The target is the histone chaperone Asf1.

Target sequence: MAKVQLCNVVVLDNPSPFQNPFQFELTFECIEELKEDLEWKMIYVGSAESEEHDQILDTIYVGPIPEGKHMFVFQTYPPDVSKIPVADALGVTVVLLTCAYRGQEFVRVGYFINNEYTEPELKENPPAQPQFDKVVRSILASEPRVSRFKINWDDTETNRQPEGSVMSANNEVGFSEDSQSAMEVM

Starting binder sequence: LSPEEEAEVEELAMRAMDIEDVAEDLFEKNAKFSAKKSKPQLVHIMKRLIMLDLGITPAQLWLVLVRVRELWREWRAEGGKTREDRRRWRRER

Here is the predicted structure of the unmutated complex.
Amino acid sequence: MAKVQLCNVVVLDNPSPFQNPFQFELTFECIEELKEDLEWKMIYVGSAESEEHDQILDTIYVGPIPEGKHMFVFQTYPPDVSKIPVADALGVTVVLLTCAYRGQEFVRVGYFINNEYTEPELKENPPAQPQFDKVVRSILASEPRVSRFKINWDDTETNRQPEGSVMSANNEVGFSEDSQSAMEVM
Amino acid sequence: LSPEEEAEVEELAMRAMDIEDVAEDLFEKNAKFSAKKSKPQLVHIMKRLIMLDLGITPAQLWLVLVRVRELWREWRAEGGKTREDRRRWRRER
């Protein structure tokens, strides 16, 4: 039985200039008090072609979590543009919001992002070097992709996975070592 | 696969088809950037976007993509033509 249920995510300041912070308002319910922290993580995919360009924008640890509903705004720095491949700076990518407990990811929310110029000249003839100050980021907030994974919520027992489940919890999260470090106190 | 596992794969396949539809719409919107990539690159990108969004392993992706191909054949056999038709078709299943 999941002890934490993600209830709602609201994408704020969208669309926005590319270099604005991401701001996600999260509402979750804790059904039973947790003894360890929840790990919330925001991941920007710098290039959909390879995980080597994934950037962890922020990781926050929230706890202990009492029983009840909780709401906060997860705000992060934008991605480090110097680490985004020029060929992948514009167009389609993804931002991922994840939550884990005791190293076990139990929920993942993915959003498609479209990064584009709005000025007609730049759209028709994109410069070889991206002009990020002219890029508008549009998060497809009406179509979130929510995945939930079964994990071991027991703080004291051996971790056991349900037999026969194809959607066993993914306990490892790939990330770029060059992610921006931005701690946001909840 | 158990009946529960088959249902999980079916749900993931439906979601993967949704992901493909949205991504293809966005690729068309950004044709200047998408046209610079080869077909194998675009296939690789699509597979990676599916894995990232669903949070699954390459082995799990294989199971999902096998089912996606079956669903695609079923949809075509029923005369399907547009992404809107395909999205409605999935909802009705």

All structures and outcomes here are computed predictions, and none is a measurement.

## Candidate 1: position 33

The binder's F33, in helix 2, rests against target L90 and P126. With the replacement F to I at position 33, predicted affinity increases, and this candidate becomes the parent, the design on which further replacements are made. I33 keeps only the L90 contact, while binder K32 gains a hydrogen bond to the backbone of target E124. A smaller hydrophobic side chain may let this helix settle more comfortably.

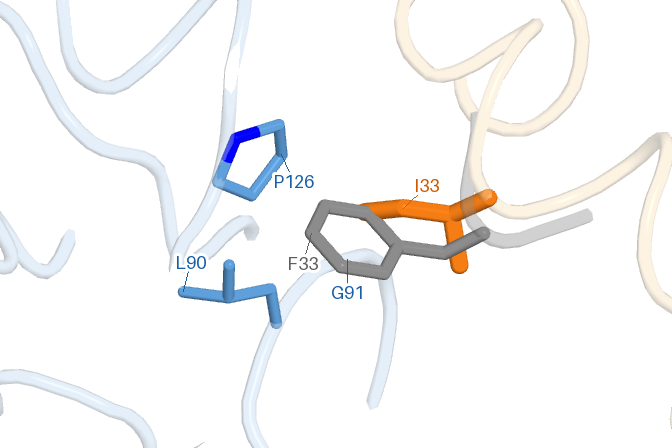
F to I at position 33, with the old side chain gray, the new one orange, and target L90, G91 and P126 blue. Each close-up shows one of several predicted models, with close polar atoms joined by dashes; the description keeps to bonds found in a majority of the models.

## Candidate 2: positions 55 and 59

The replacements are G to H at position 55, a loop residue whose backbone hydrogen-bonds to target N170, and A to S at position 59, which has no steady contact. Predicted affinity decreases sharply. H55 meets target R108 and F149, S59 touches target A169, and the binder shifts, losing contacts with target G164 through V166. The new contacts apparently do not repay those losses.

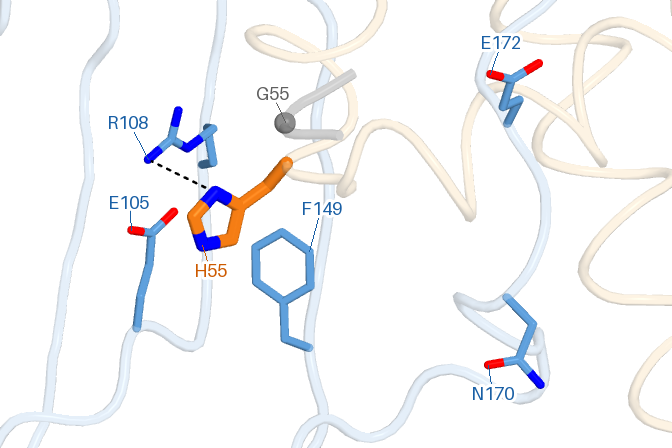
G to H at position 55, near target R108, F149 and N170.

## Candidate 3: positions 8 and 45

This candidate combines E to K at position 8 with I to T at position 45. E8 hydrogen-bonds to target S165 and V166, and I45 lies against target A48 and E49. Predicted affinity decreases. In a shifted pose, K8 only grazes target N171, and T45 retains just A48. Lost hydrogen bonds and reduced nonpolar surface could both contribute.

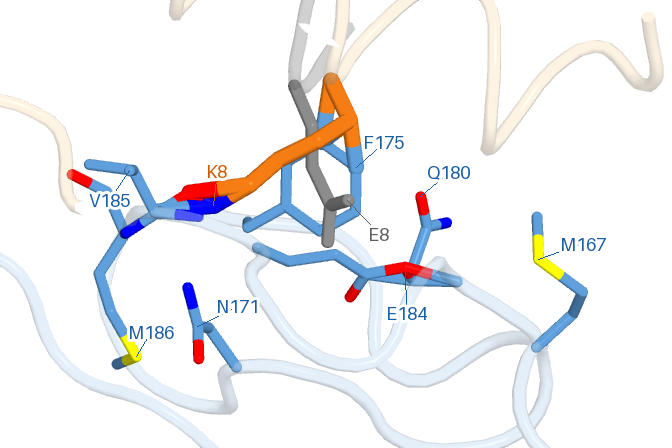
E to K at position 8, with target M167, N171 and F175.

## Candidate 4: positions 26 and 58

Binder L26, in helix 1, nestles among target V92, F112, N114 and L140, whereas P58 has no steady partner. With L to E at position 26 and P to H at position 58, predicted affinity decreases greatly. The binder moves, leaving E26 against target F112 and the like-charged E143, while H58 brushes target E177. A carboxylate probably suits this largely nonpolar patch poorly, although its effect is not isolated.

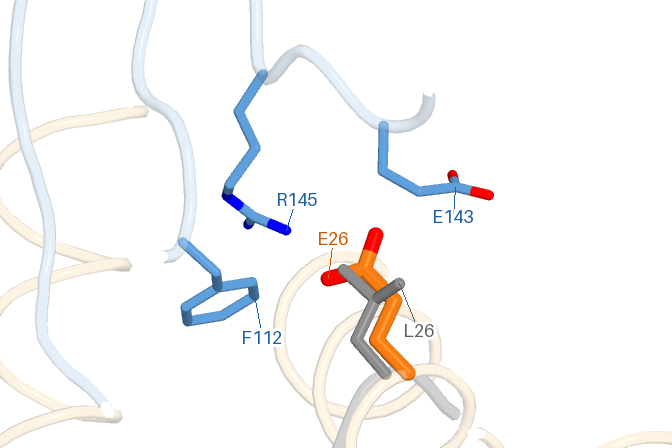
L to E at position 26, with the old binder laid onto the new pose beside target F112, E143 and R145.

## Candidate 5: positions 1 and 5

At the binder's N terminus, L to K at position 1 accompanies E to R at position 5. Of the old residues, only E5 touches the target consistently, at G164 and V166. Predicted affinity decreases. K1 finds no partner, R5 moves to target V173, and binder E8 and Q60 lose their hydrogen bonds to target V166. The added positive charge may favor a poorer arrangement of this target loop.

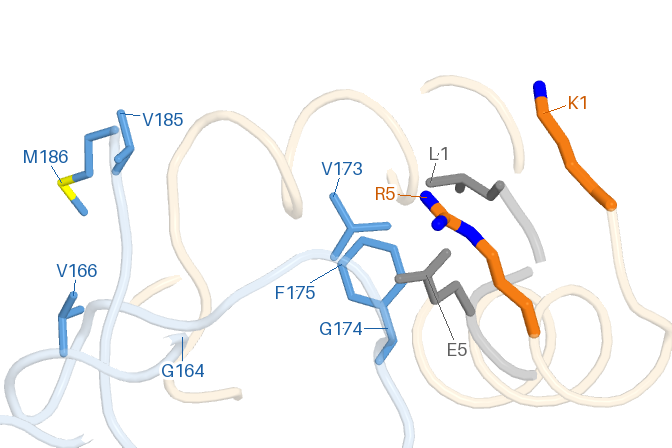
E to R at position 5 and L to K at position 1, with target G164, V166 and V173.

## Candidate 6: positions 12 and 55

Here L to I at position 12 joins G to K at position 55, changing residues that contact target M167 and N170, respectively. The result is a decrease in predicted affinity. The pose shifts, and I12 touches target F175. K55 forms a salt bridge with target E105 but also approaches target R108, whose positive charge may offset that attraction.

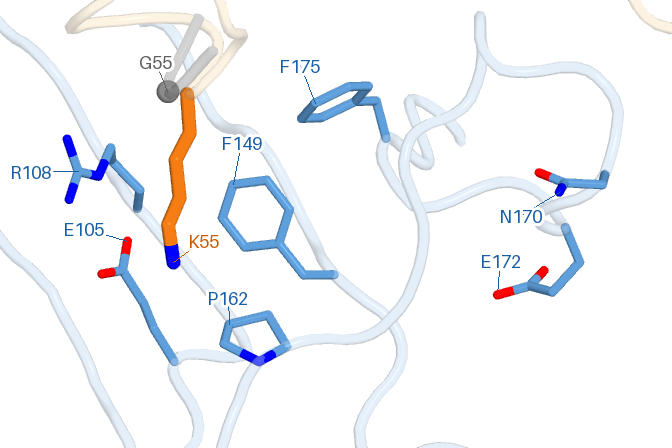
G to K at position 55, near target E105, R108 and F149.

## Candidate 7: positions 48 and 56

Binder R48, in helix 3, hydrogen-bonds to the backbone of target S47 and A48 and forms a salt bridge with target D54. Binder I56 touches target M167. With R to K at position 48 and I to Q at position 56, predicted affinity decreases steeply, and no reliable complex emerges. Lysine keeps the charge but probably cannot reproduce arginine's spread of hydrogen bonds, and the more polar glutamine may add to the cost.

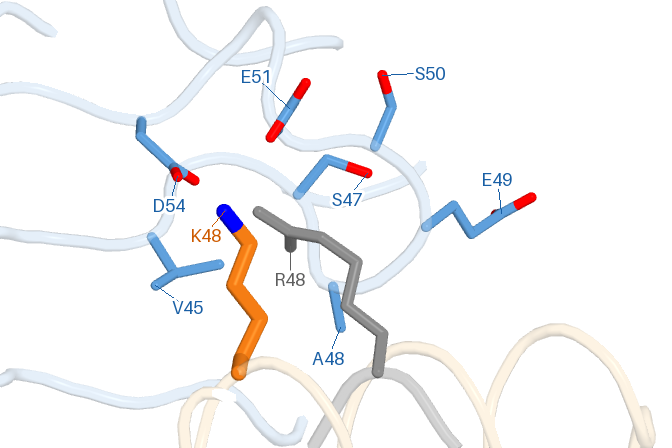
R to K at position 48, laid onto the parent's pose beside target S47, A48 and D54.

## Candidate 8: positions 22 and 33

The replacements V to A at position 22 and I to P at position 33 alter contacts with target F112 and L90, respectively. Predicted affinity decreases. The binder shifts, A22 scarcely reaches F112, and P33 holds no steady contact. Alanine is likely too short for its site, and proline may distort helix 2.

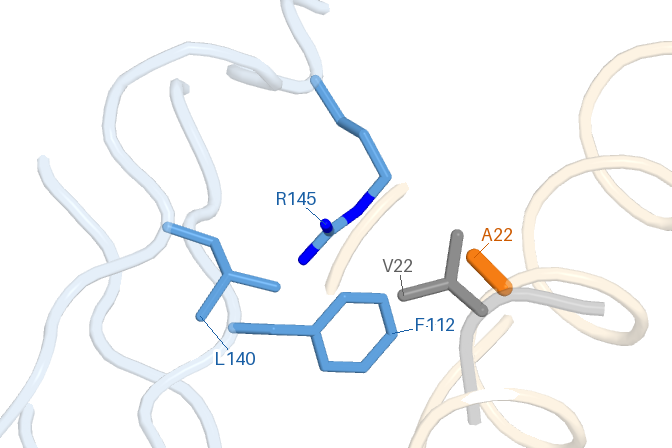
V to A at position 22, near target F112, L140 and R145.

## Candidate 9: positions 29 and 30

Where binder helix 1 ends, K29 forms a salt bridge with target E116 and N30 hydrogen-bonds to target N114. After K to L at position 29 and N to S at position 30, predicted affinity decreases sharply. The binder cannot be placed with confidence, but a loss of polar pairing is plausible: leucine's side chain cannot bond to glutamate, and serine may fall short of N114.

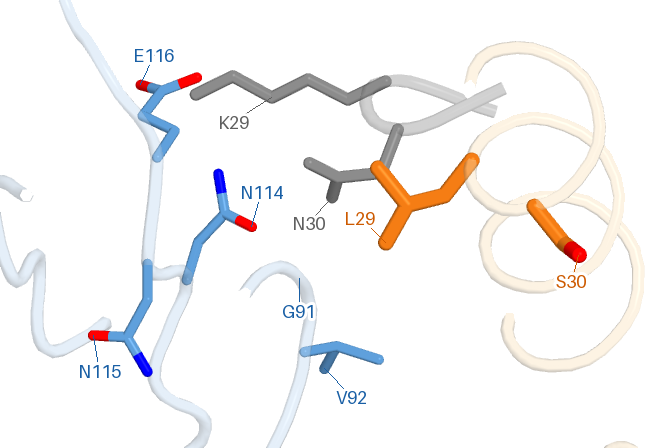
N to S at position 30 and K to L at position 29, laid onto the parent's pose near target N114 and E116.

## Candidate 10: position 55

The only replacement is G to V at position 55, where the backbone bonds to target N170. Predicted affinity decreases. Like histidine and lysine before it, valine meets target R108 and F149 and gives up the N170 bond. Binder E5 and E8 also lose contacts. The three variants suggest that this loop needs glycine's small size or backbone freedom.

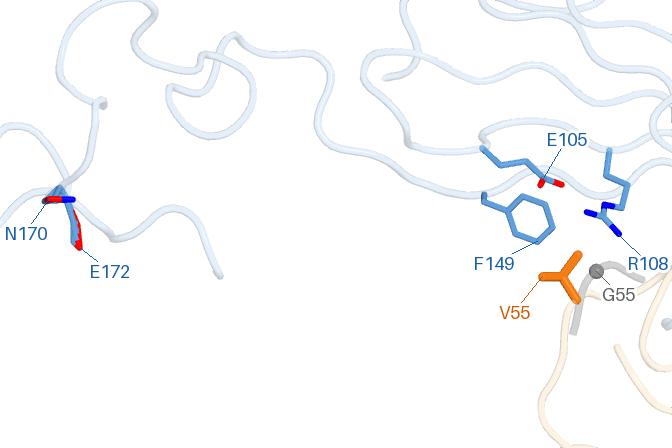
G to V at position 55, near target R108, F149 and N170.

## Candidate 11: positions 19 and 52

Binder I19 leans on target F112, while L52 covers target V45 and L96 and bonds through its backbone to target R108. With I to A at position 19 and L to D at position 52, predicted affinity decreases greatly, leaving no trustworthy pose. Burying aspartate against nonpolar residues is likely costly, as is trimming the contact with F112.

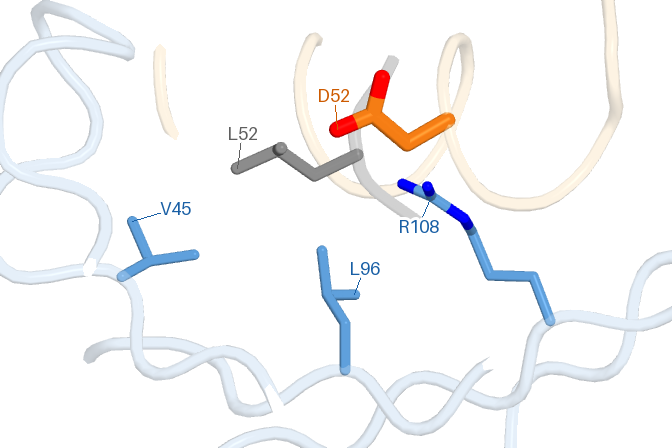
L to D at position 52, with target V45, L96 and R108.

## Candidate 12: positions 15 and 45

This candidate pairs R to S at position 15 with I to H at position 45. R15 hydrogen-bonds to target V146 and S147, and I45 sits against target A48 and E49. A large decrease in predicted affinity follows, and the binding geometry is uncertain. Serine probably cannot span arginine's distance, and histidine may fit poorly in isoleucine's place.

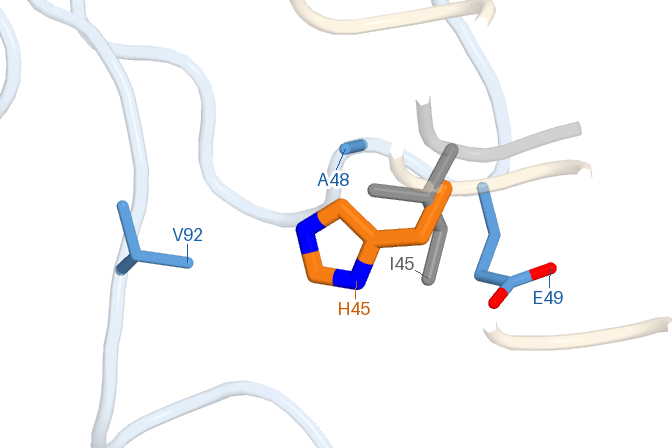
I to H at position 45, near target A48, E49 and V92.

## Candidate 13: positions 12 and 45

L to A at position 12 shortens a side chain touching target M167, and I to K at position 45 puts a charge beside target A48 and E49. Predicted affinity decreases steeply, with no dependable complex to inspect. Every candidate that loses I45 fares worse, suggesting a need for nonpolar packing there, although each carries a second replacement.

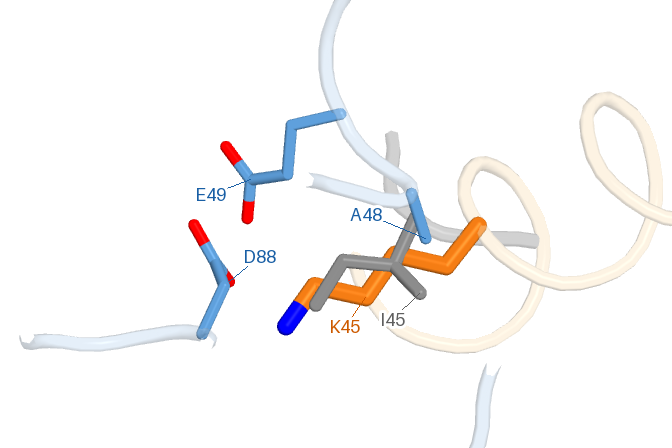
I to K at position 45, near target A48, E49 and D88.

## Candidate 14: positions 20 and 29

Binder E20 has no steady partner, and K29 pairs with target E116. With E to L at position 20 and K to H at position 29, predicted affinity increases, and both replacements pass into the parent. L20 touches target M183 and M186, and binder R69 and W72 also engage that tail. H29 hydrogen-bonds to E116, as leucine's side chain could not. The pair may work by adding nonpolar contact while preserving a polar link.

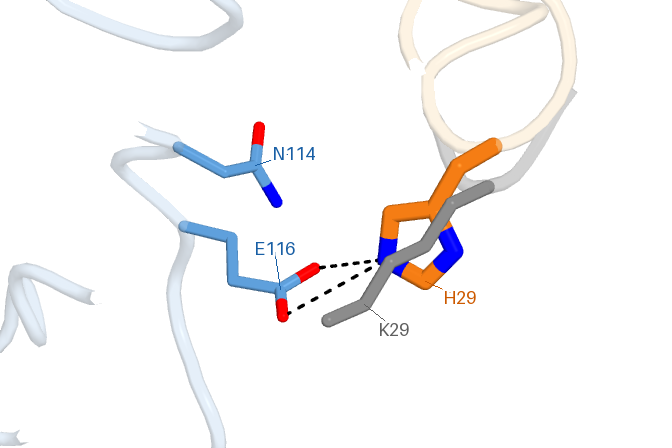
K to H at position 29, with target N114 and E116.

## Candidate 15: position 22

V to E at position 22 alone changes a residue lying against target F112. Predicted affinity decreases sharply, and no convincing pose is found. Glutamate would presumably have to shed water to sit on the aromatic ring. Together with the alanine variant, this points to a need for nonpolar bulk here.

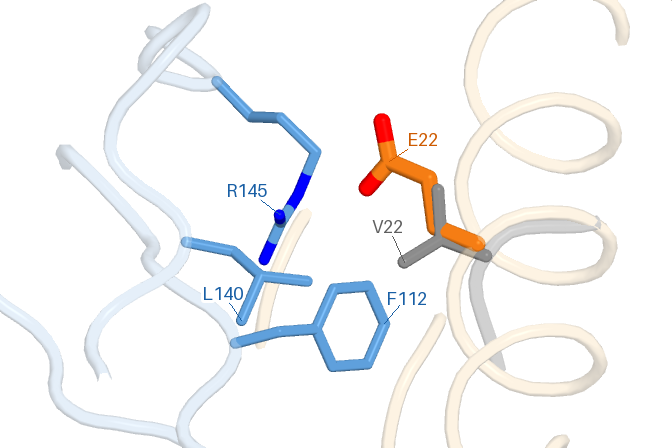
V to E at position 22, laid onto the parent's pose near target F112, L140 and R145.

## Candidate 16: positions 53 and 62

Binder D53, in helix 3, makes a salt bridge with target R145 and a backbone hydrogen bond to target S147. W62, in helix 4, touches target F175. With D to L at position 53 and W to R at position 62, predicted affinity increases greatly, giving a new parent.

L53 keeps the backbone bond and spreads over target V94, G110, F112 and R145, while binder D18 takes over the salt bridge, despite lying near target E143. R62 merely skims target N171. Covering the nonpolar strand surface is the likelier explanation, though the two replacements are not tested separately.

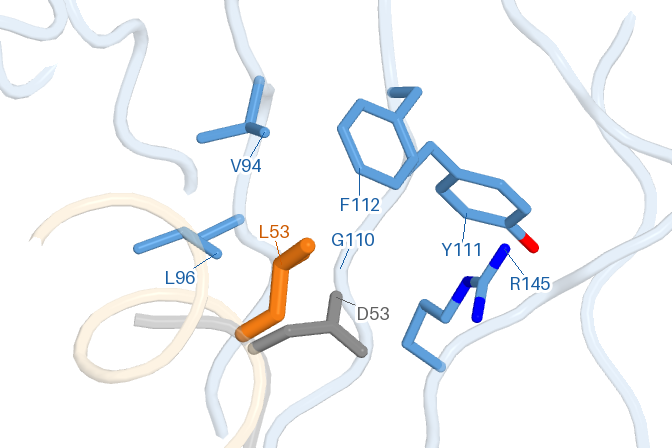
D to L at position 53, with target V94, G110, F112 and R145.

## Candidate 17: positions 24 and 53

E to R at position 24, which lacks a steady contact, comes with L to I at position 53, which covers the patch around target V94 and F112. Predicted affinity is essentially unchanged, so the parent stays. R24 reaches target M186, and I53 keeps leucine's partners except target G110. The patch seems to accept either aliphatic shape.

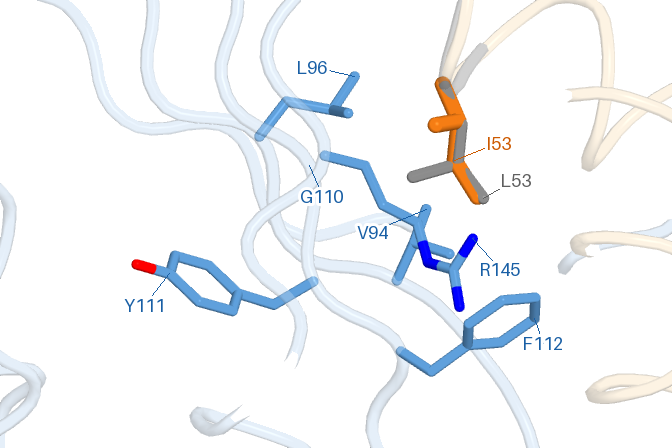
L to I at position 53, near target V94, F112 and R145.

## Candidate 18: positions 15 and 53

R to Q at position 15 alters the residue bonded to target V146 and S147, and L to F at position 53 enlarges the one over target V94 and F112. Predicted affinity holds about level, and the parent is retained. Q15 makes only glancing contact. F53 adds target Y111, but binder L52 loses target V94 and L96. Gains and losses may cancel, or the hydrogen bonds of R15 may be dispensable.

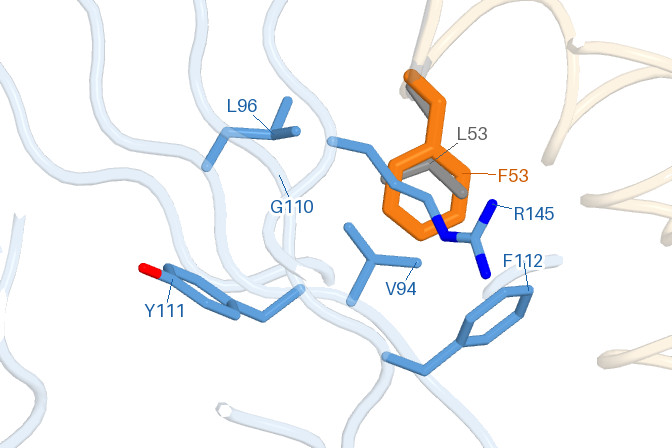
L to F at position 53, with target V94, L96, Y111 and F112.

## The resulting design

Candidate 16 is the best overall, with predicted affinity far above that of the start. It carries F to I at position 33, E to L at position 20, K to H at position 29, D to L at position 53 and W to R at position 62.

Final binder sequence: LSPEEEAEVEELAMRAMDILDVAEDLFEHNAKISAKKSKPQLVHIMKRLIMLLLGITPAQLRLVLVRVRELWREWRAEGGKTREDRRRWRRER

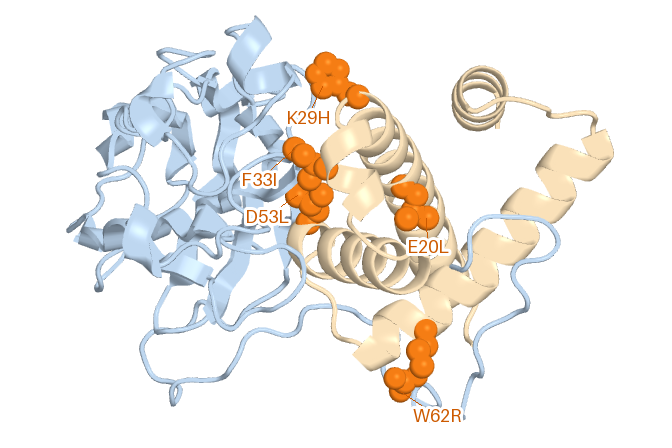
The final complex, with the target pale blue, the binder pale orange and side chains that differ from the start as orange spheres.

The predictions favor a binder that covers the nonpolar face of the target's strands. Binder I19, V22 and L26 gather around target F112, L52 covers target V45 and L96, and position 53 accepts leucine, isoleucine or phenylalanine. Away from this core, the favored designs have isoleucine at binder positions 33 and 45 and leucine at position 20.

They also keep well-matched polar groups at the rim: binder R48 beside target D54 and the neighboring loop backbone, N30 beside target N114, a hydrogen bond donor at position 29 for target E116, and E8 against the backbone of target V166. Many of these preferences rest on paired replacements and remain tentative.

The clearest things to avoid, each supported by a single replacement, are a negative charge at binder position 22 and a bulky residue in place of G55. The predictions also argue against carboxylates at positions 26 and 52, polar side chains at position 45 and proline at position 33. Where a residue faces nonpolar target surface, they tend to favor a hydrophobic side chain, even when a salt bridge is within reach.